Researcher: The target is a DUF2087 domain-containing protein from Shouchella, possibly just one domain of it. The site spans several helices and adjoining loops, and the binder is an antibody Fv.

Target sequence: MKIGQLEKENIIRHFIGKDGRLKTIPAKFKKKLILLEHMLTGLEENIVYEEREINAHIQSFHDDFATIRRAWVETGFMERKEGRYTLVSPAKRPAFFNETN

Starting Fv: VH: QVQLQQSGPRLVRPSQTLSLTCAISGDSVSNSGSIWSWIRQSPSRGLEWLGRTFYHYPWINDYAVSVKSRITVNPDTSRNQFTLQLNSVTPEDTALYYCARSPFTEPSIRNHVFEYWGQGTLVTVSS VL: QSALTQPASVSGSPGQSITISCTGTSSKLGGGRSVNWYQQHPDKAPKVLLYENSKRASGVSSRFSGSKSGNTASLTISGLQAEDQADYHCSSRFGVRELVFGGGTKLTVL

Here is the predicted structure of the unmutated complex.
Amino acid sequence: MKIGQLEKENIIRHFIGKDGRLKTIPAKFKKKLILLEHMLTGLEENIVYEEREINAHIQSFHDDFATIRRAWVETGFMERKEGRYTLVSPAKRPAFFNETN
Amino acid sequence: QVQLQQSGPRLVRPSQTLSLTCAISGDSVSNSGSIWSWIRQSPSRGLEWLGRTFYHYPWINDYAVSVKSRITVNPDTSRNQFTLQLNSVTPEDTALYYCARSPFTEPSIRNHVFEYWGQGTLVTVSS
Amino acid sequence: QSALTQPASVSGSPGQSITISCTGTSSKLGGGRSVNWYQQHPDKAPKVLLYENSKRASGVSSRFSGSKSGNTASLTISGLQAEDQADYHCSSRFGVRELVFGGGTKLTVL
């Protein structure tokens, strides 16, 4: 799936309010992935995060952090190992994230 | 070359709002590759990161827990600047205030290095 | 708030090497968190020396080197010169969305 930067920004504008918070989780898979990726903003590759840290990060975007956190693991944006979380690099994500990278 | 020029009052009374401005040349405050921060320095606490603003659709703000209830950092795209407001100041807010720029690489902050700094503004809070 | 501990002062003679440490108060520097180093001369804004533990910023002498092992980062200055007399600050991520600086180290060149 290929998505241009402008298309991503337009989809984000639709679902993210002026306060930077997610209004609703998109039902369509493509839009959901875009919003899930957007909410990774501020996380860093190579850092091993505690669950509490991930929950606090998500709460800046959405109150239901457990749903988003599980979706990140299920879609392959994050790995969970021994109760800890790491960001999955774009190159290692499932093929349906296929951007030009 | 990015340059940051600070301005604002140097004396503020207790309980009032400290307000500083950082004007940007050589970059845009809305550049999605840039993060704009405020940092202060005092003899007792050293360097303290206060907060930042950056455009990653929409604008994102992050604030240090120690000042979160009193701080606002705002971009001003029309004047290509960003501001610090710190409410309800006390003498403990007396410090040398800096603005600074860091790079941003979507979707994560790869390295949070302060590459460019303003000249500094010494703000004294006293009656 | 300082979650990073630095020695308050370090001294050395011209031509010698010195090392300044930066240690997290818990495992704060573990887990892939990197450290940046800044040099600050009197009455000047800080200037970045090293980022990502060991990468030199543009124009920084190869006399400055850095490393990180576990919860401790180190800045080493070899061939000490009078102009190296300054304050040195480390910084890193704190939690997820915050940044922290160490308390600073005053380097005196004797």

Modeller: Every structure and outcome here is computed by a prediction model rather than measured in an assay. HC and LC mark the antibody's heavy and light chains, each numbered sequentially, without an antibody numbering scheme.

Researcher: Judge HC Arg110 to Tyr, in CDR-H3: does binding drop?

Modeller: Yes, predicted binding drops sharply. The arginine only grazes target Glu44, yet the variant has no reliable pose. That contact hardly explains the loss, though positive charge may suit this acidic loop. Arginine stays.

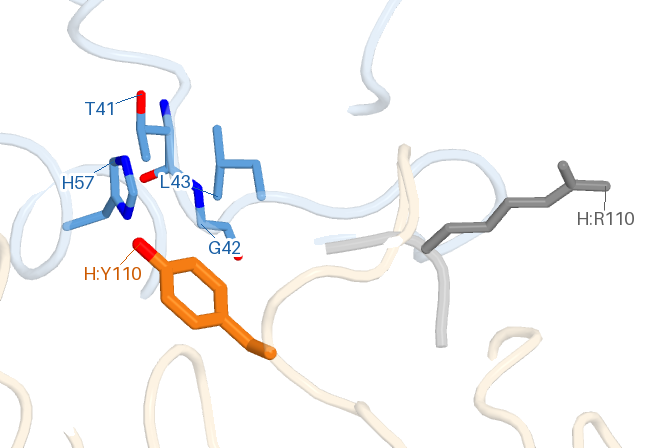
HC Arg110 to Tyr overlaid on the earlier pose, with the old side chain gray, the new one orange, and target Thr41, Gly42, Leu43 and His57 blue. The close-ups each come from a single predicted structure, whose polar contacts are dashed; the text counts only contacts that most of the models share.

Researcher: If the best design so far acquires LC Arg33 to Ser, in CDR-L1, which way does binding move?

Modeller: Downward, the model predicts. Arginine rests against target Ile47 and forms a salt bridge with target Glu53. Serine, short and neutral, probably supplies neither contact, and its pose is uncertain.

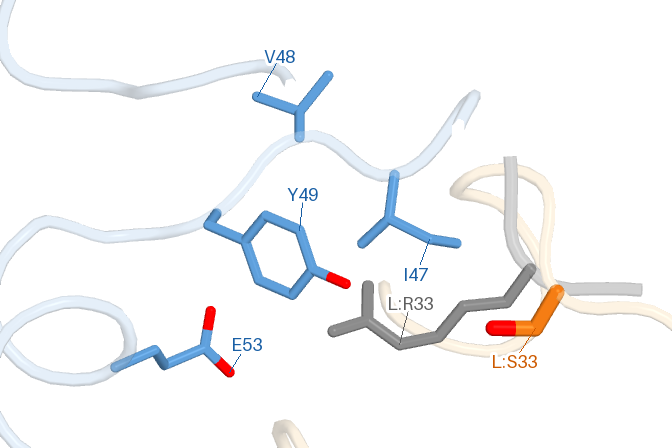
LC Arg33 to Ser, beside target Ile47, Tyr49 and Glu53.

Researcher: Would HC His56 to Asp, in CDR-H2, be expected to raise or lower binding?

Modeller: Lower it greatly, by prediction. Histidine lies against target Thr41 and hydrogen-bonds to it. The aspartate variant cannot be placed reliably; perhaps a negative charge is costly to bury here.

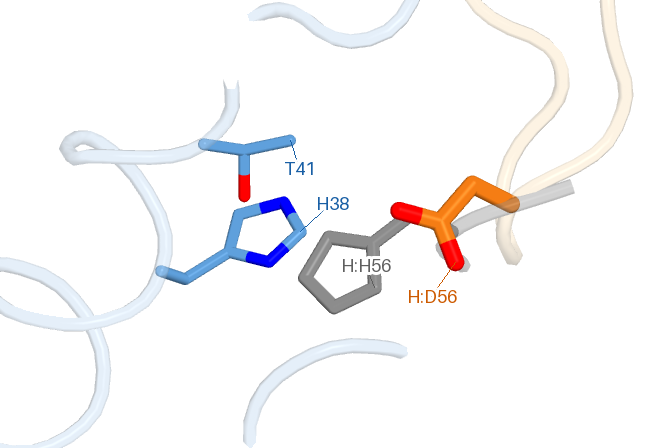
HC His56 to Asp, with target His38 and Thr41.

Researcher: Does binding drop with HC Pro107 to Tyr, in CDR-H3?

Modeller: No, predicted binding climbs, and the change is carried forward. Proline makes a backbone hydrogen bond with target Gly42. Tyrosine instead pairs backbones with target Glu45 and nestles among target Leu40, Glu44, Glu45, Leu87 and Pro90, while HC Ile109 gains contact with target Glu44. The benefit could come from the ring or from the backbone NH that proline lacks.

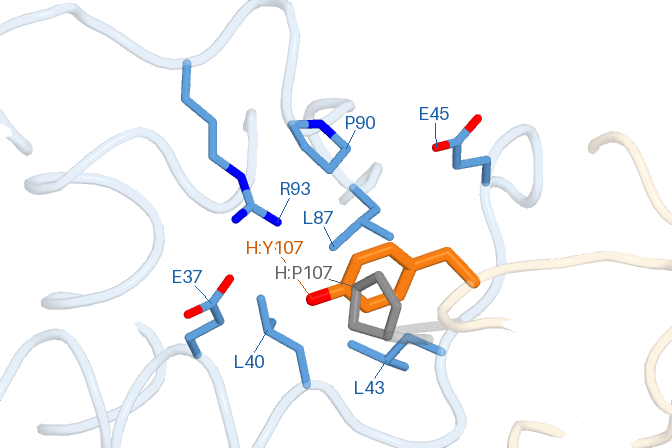
HC Pro107 to Tyr, with the old binder overlaid on the new pose near target Leu40, Glu45, Leu87 and Pro90.

Researcher: Suppose that design acquires HC Tyr57 to Arg, in CDR-H2. Where does binding go?

Modeller: Probably nowhere; the prediction stays flat. Tyrosine touches and hydrogen-bonds to target Glu9. Arginine contacts target Glu9 and Ile12 and makes a backbone hydrogen bond to target His38, but repulsion from nearby target Lys8 may offset this. Tyrosine stays.

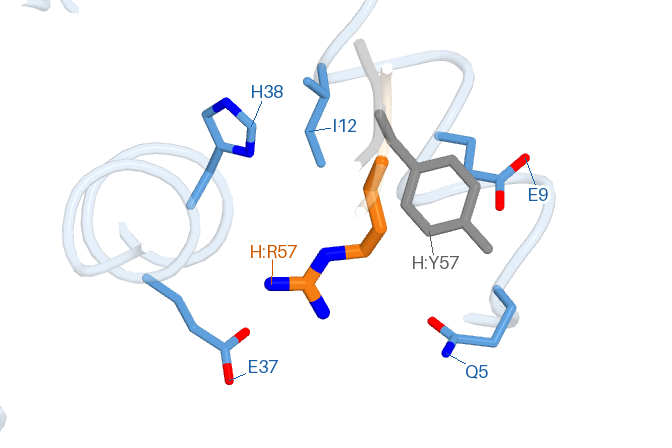
HC Tyr57 to Arg, near target Glu9, Ile12 and His38.

Researcher: Relative to the best design so far, would HC Tyr107 to Thr raise or lower binding?

Modeller: Neither; modelled binding is about the same. Threonine keeps the packing and backbone bond with target Glu45 but loses the ring's other contacts, and HC Ile109 parts from target Glu44. This suggests the backbone bond matters more than the ring. Tyrosine is retained.

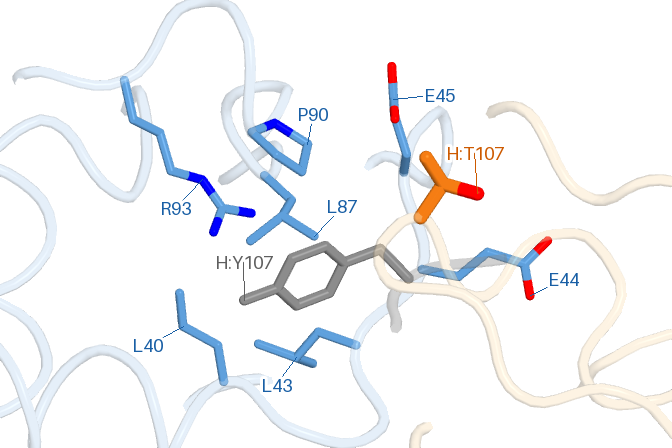
HC Tyr107 to Thr, among target Leu40, Glu44, Glu45 and Leu87.

Researcher: Judge HC Pro58 to Asp, in CDR-H2: does binding fall?

Modeller: Yes, steeply in the prediction. Proline leans on target Ile16 in the starting design, while aspartate yields no dependable pose. A carboxylate probably sits poorly beside that nonpolar surface.

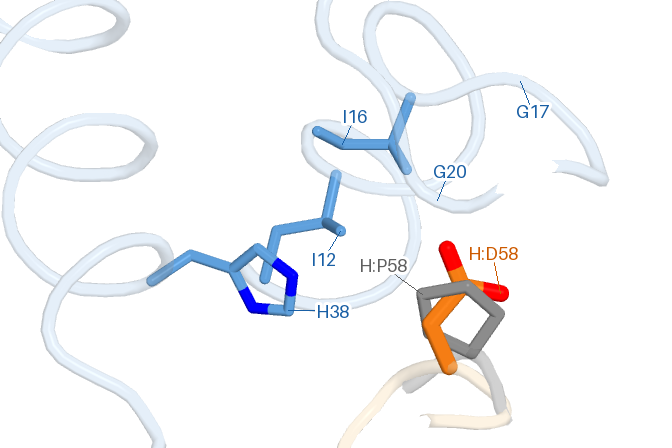
HC Pro58 to Asp overlaid on the earlier pose, near target Ile12, Ile16 and His38.

Researcher: Which direction would binding take with LC Gly32 to Tyr, in CDR-L1?

Modeller: Far downward, as modelled. Glycine just brushes target Asn46 and Ile47, and the variant's placement is uncertain. There may be no room for a ring, or the antibody loop may need glycine's flexibility.

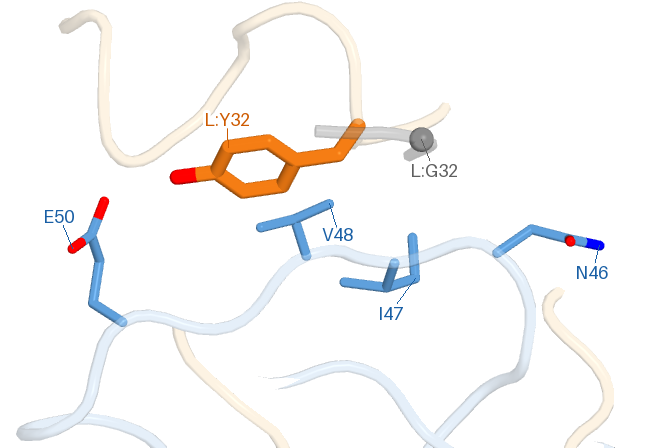
LC Gly32 to Tyr, beside target Asn46, Ile47 and Val48.

Researcher: Would HC Ile109 to Ala, in CDR-H3, raise or lower binding?

Modeller: Raise it greatly, the model predicts, giving a new best design so far. Isoleucine presses against target Glu44, whereas alanine scarcely reaches it, and LC Arg97 gains a hydrogen bond to target His57. Removing bulk may let the antibody settle more comfortably.

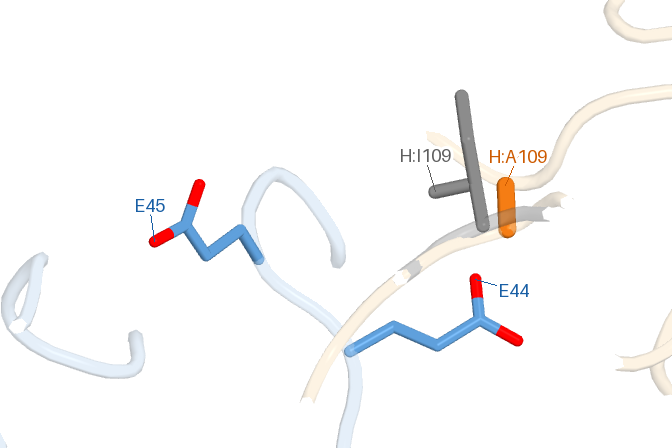
HC Ile109 to Ala, with target Glu44 and Glu45.

Researcher: Take LC Arg33 to Phe for this round: does binding drop?

Modeller: Yes, predicted binding drops a long way. The salt bridge to target Glu53 disappears, the ring only skims target Ile47, and LC Arg97 loses its bond to target His57. Aromatic bulk apparently cannot replace the charge.

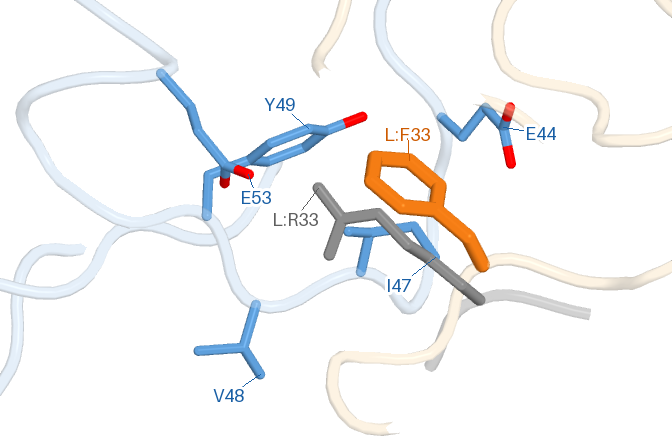
LC Arg33 to Phe, near target Ile47, Tyr49 and Glu53.

Researcher: If we add LC Arg93 to His, in CDR-L3, where does binding move?

Modeller: Probably nowhere; it is modelled as flat. A hydrogen bond replaces the packing and salt bridge with target Glu44, perhaps compensating for them. LC Val96 trades contact with target Glu53 for target Gly42, and LC Arg97 loses its bond to target His57. Arginine stays.

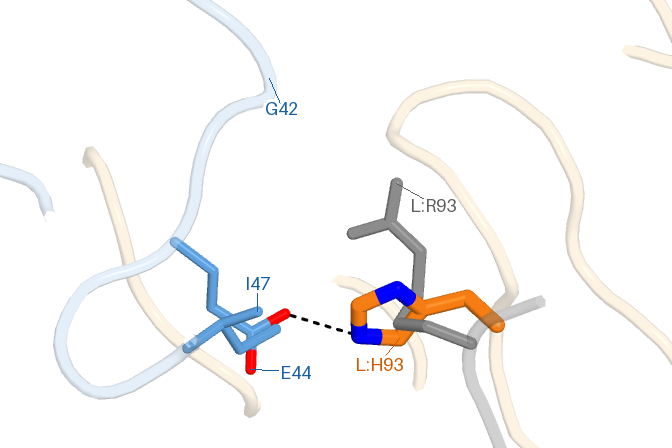
LC Arg93 to His, with target Gly42, Glu44 and Ile47.

Researcher: Should LC Val96 to Leu, in the same loop, raise or lower binding?

Modeller: Lower it, by prediction. Valine fits against target Tyr49, Glu53 and His57. Leucine meets target Ala56 and His57 instead, and the bond from LC Arg97 to that histidine is lost. The longer side chain seems too large for valine's niche.

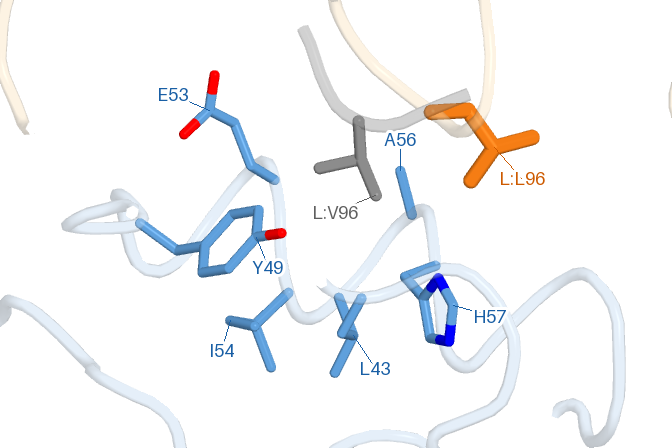
LC Val96 to Leu, among target Tyr49, Glu53, Ala56 and His57.

Researcher: Judge HC Tyr55 to Lys, in CDR-H2: does binding drop?

Modeller: No, it is predicted to hold steady. Tyrosine hydrogen-bonds to target Arg13, while lysine finds no lasting partner, so that bond appears dispensable. The change is not kept.

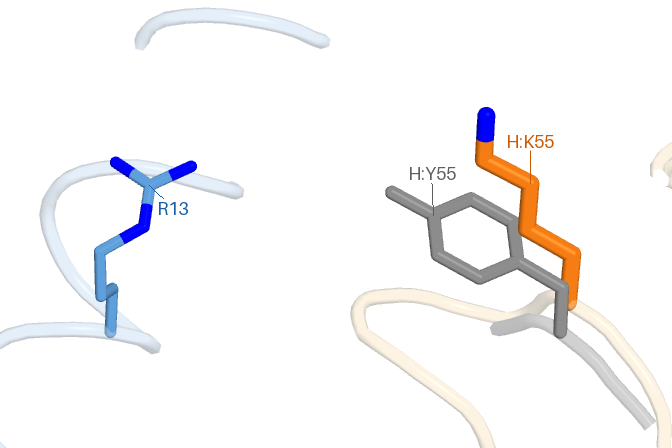
HC Tyr55 to Lys, beside target Arg13.

Researcher: Imagine HC His56 to Lys. Which way does binding go?

Modeller: Neither way, in the model, so histidine stays. Its packing against target Thr41 gives way to a hydrogen bond from lysine. Since aspartate fares badly here, the sign of the charge may matter more than the shape.

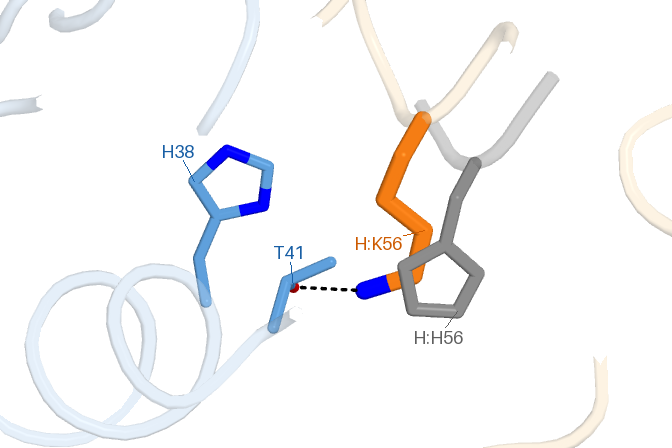
HC His56 to Lys, with target His38 and Thr41.

Researcher: Would LC Arg33 to Ile strengthen or weaken binding?

Modeller: Weaken it greatly, by prediction. Isoleucine hardly meets target Ile47 and cannot form the salt bridge with target Glu53. Hydrogen bonds from LC Gly31 to target Val48 and LC Arg97 to target His57 also go. As with serine and phenylalanine, losing arginine's charge and reach is the likely cause.

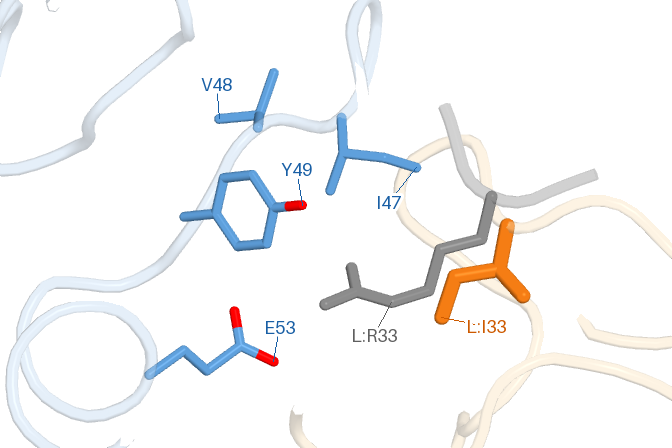
LC Arg33 to Ile, near target Ile47, Val48 and Glu53.

Researcher: Does binding fall with HC Tyr57 to Met?

Modeller: No, computed binding holds steady. Both residues lie against target Glu9 and Ile12, and tyrosine's hydrogen bond, now to target Gln5, is lost. With arginine also tolerated, a long side chain may suffice. Tyrosine remains.

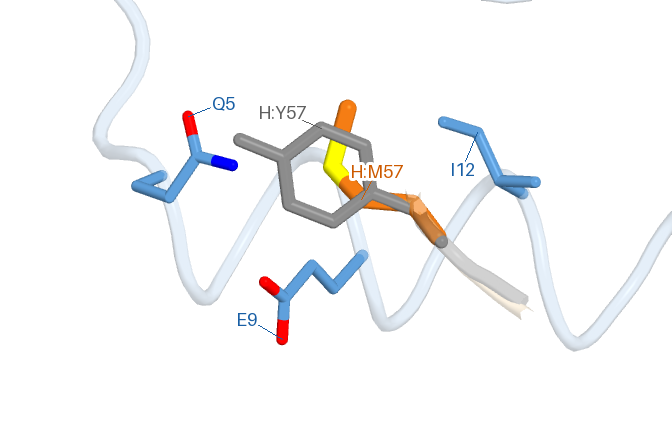
HC Tyr57 to Met, with target Gln5, Glu9 and Ile12.

Researcher: If the best design so far acquires HC Pro58 to Val, where does binding move?

Modeller: Upward, the model predicts, and the change is kept. Proline by now only brushes target Ile12 and His38, whereas valine rests against target Arg13. HC Tyr55 gains a hydrogen bond to target Glu9, and HC Tyr57 reaches target Lys8. Valine may relax the loop while, unlike aspartate, keeping this spot nonpolar.

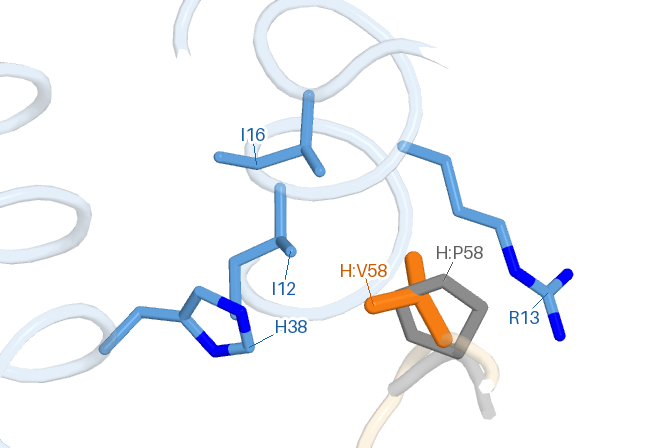
HC Pro58 to Val, near target Ile12, Arg13, Ile16 and His38.

Researcher: Which design ranks highest overall?

Modeller: The one combining HC Pro107 to Tyr, HC Ile109 to Ala and HC Pro58 to Val. Its predicted binding is far better than the start's, and its interface is modelled with confidence.

Its sequence: VH: QVQLQQSGPRLVRPSQTLSLTCAISGDSVSNSGSIWSWIRQSPSRGLEWLGRTFYHYVWINDYAVSVKSRITVNPDTSRNQFTLQLNSVTPEDTALYYCARSPFTEYSARNHVFEYWGQGTLVTVSS VL: QSALTQPASVSGSPGQSITISCTGTSSKLGGGRSVNWYQQHPDKAPKVLLYENSKRASGVSSRFSGSKSGNTASLTISGLQAEDQADYHCSSRFGVRELVFGGGTKLTVL

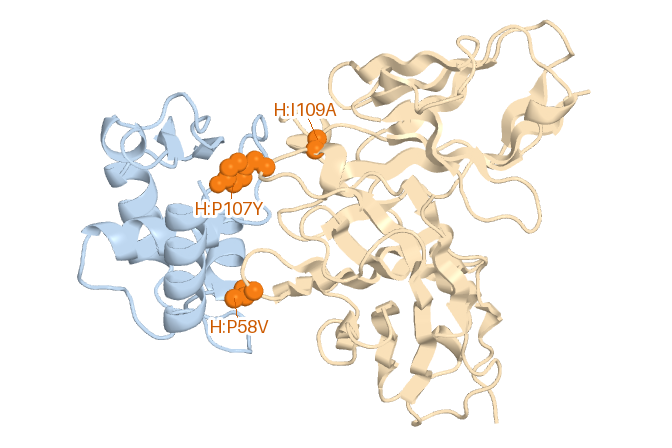
The whole final complex, with the target pale blue, the binder pale orange and side chains that differ from the start as orange spheres.

Researcher: What does this target want from a binder?

Modeller: On the light chain, the predictions favor the long, positive LC Arg33 opposite target Glu53, compact LC Val96 against target Tyr49 and His57, and tiny LC Gly32. Target Glu44 accepts either arginine or histidine from LC position 93.

On the heavy chain, they favor a backbone bond to target Glu45 from HC position 107, which tyrosine and threonine both supply, along with small HC Ala109, positive HC Arg110 and nonpolar HC Val58. HC Phe54, His56 and Ile60 cover target Thr41, while HC positions 55 and 57 tolerate the long substitutes tried.

They disfavor aspartate at HC positions 56 and 58, tyrosine at HC position 110, neutral replacements for LC Arg33, and extra bulk at HC position 109 or LC positions 32 and 96.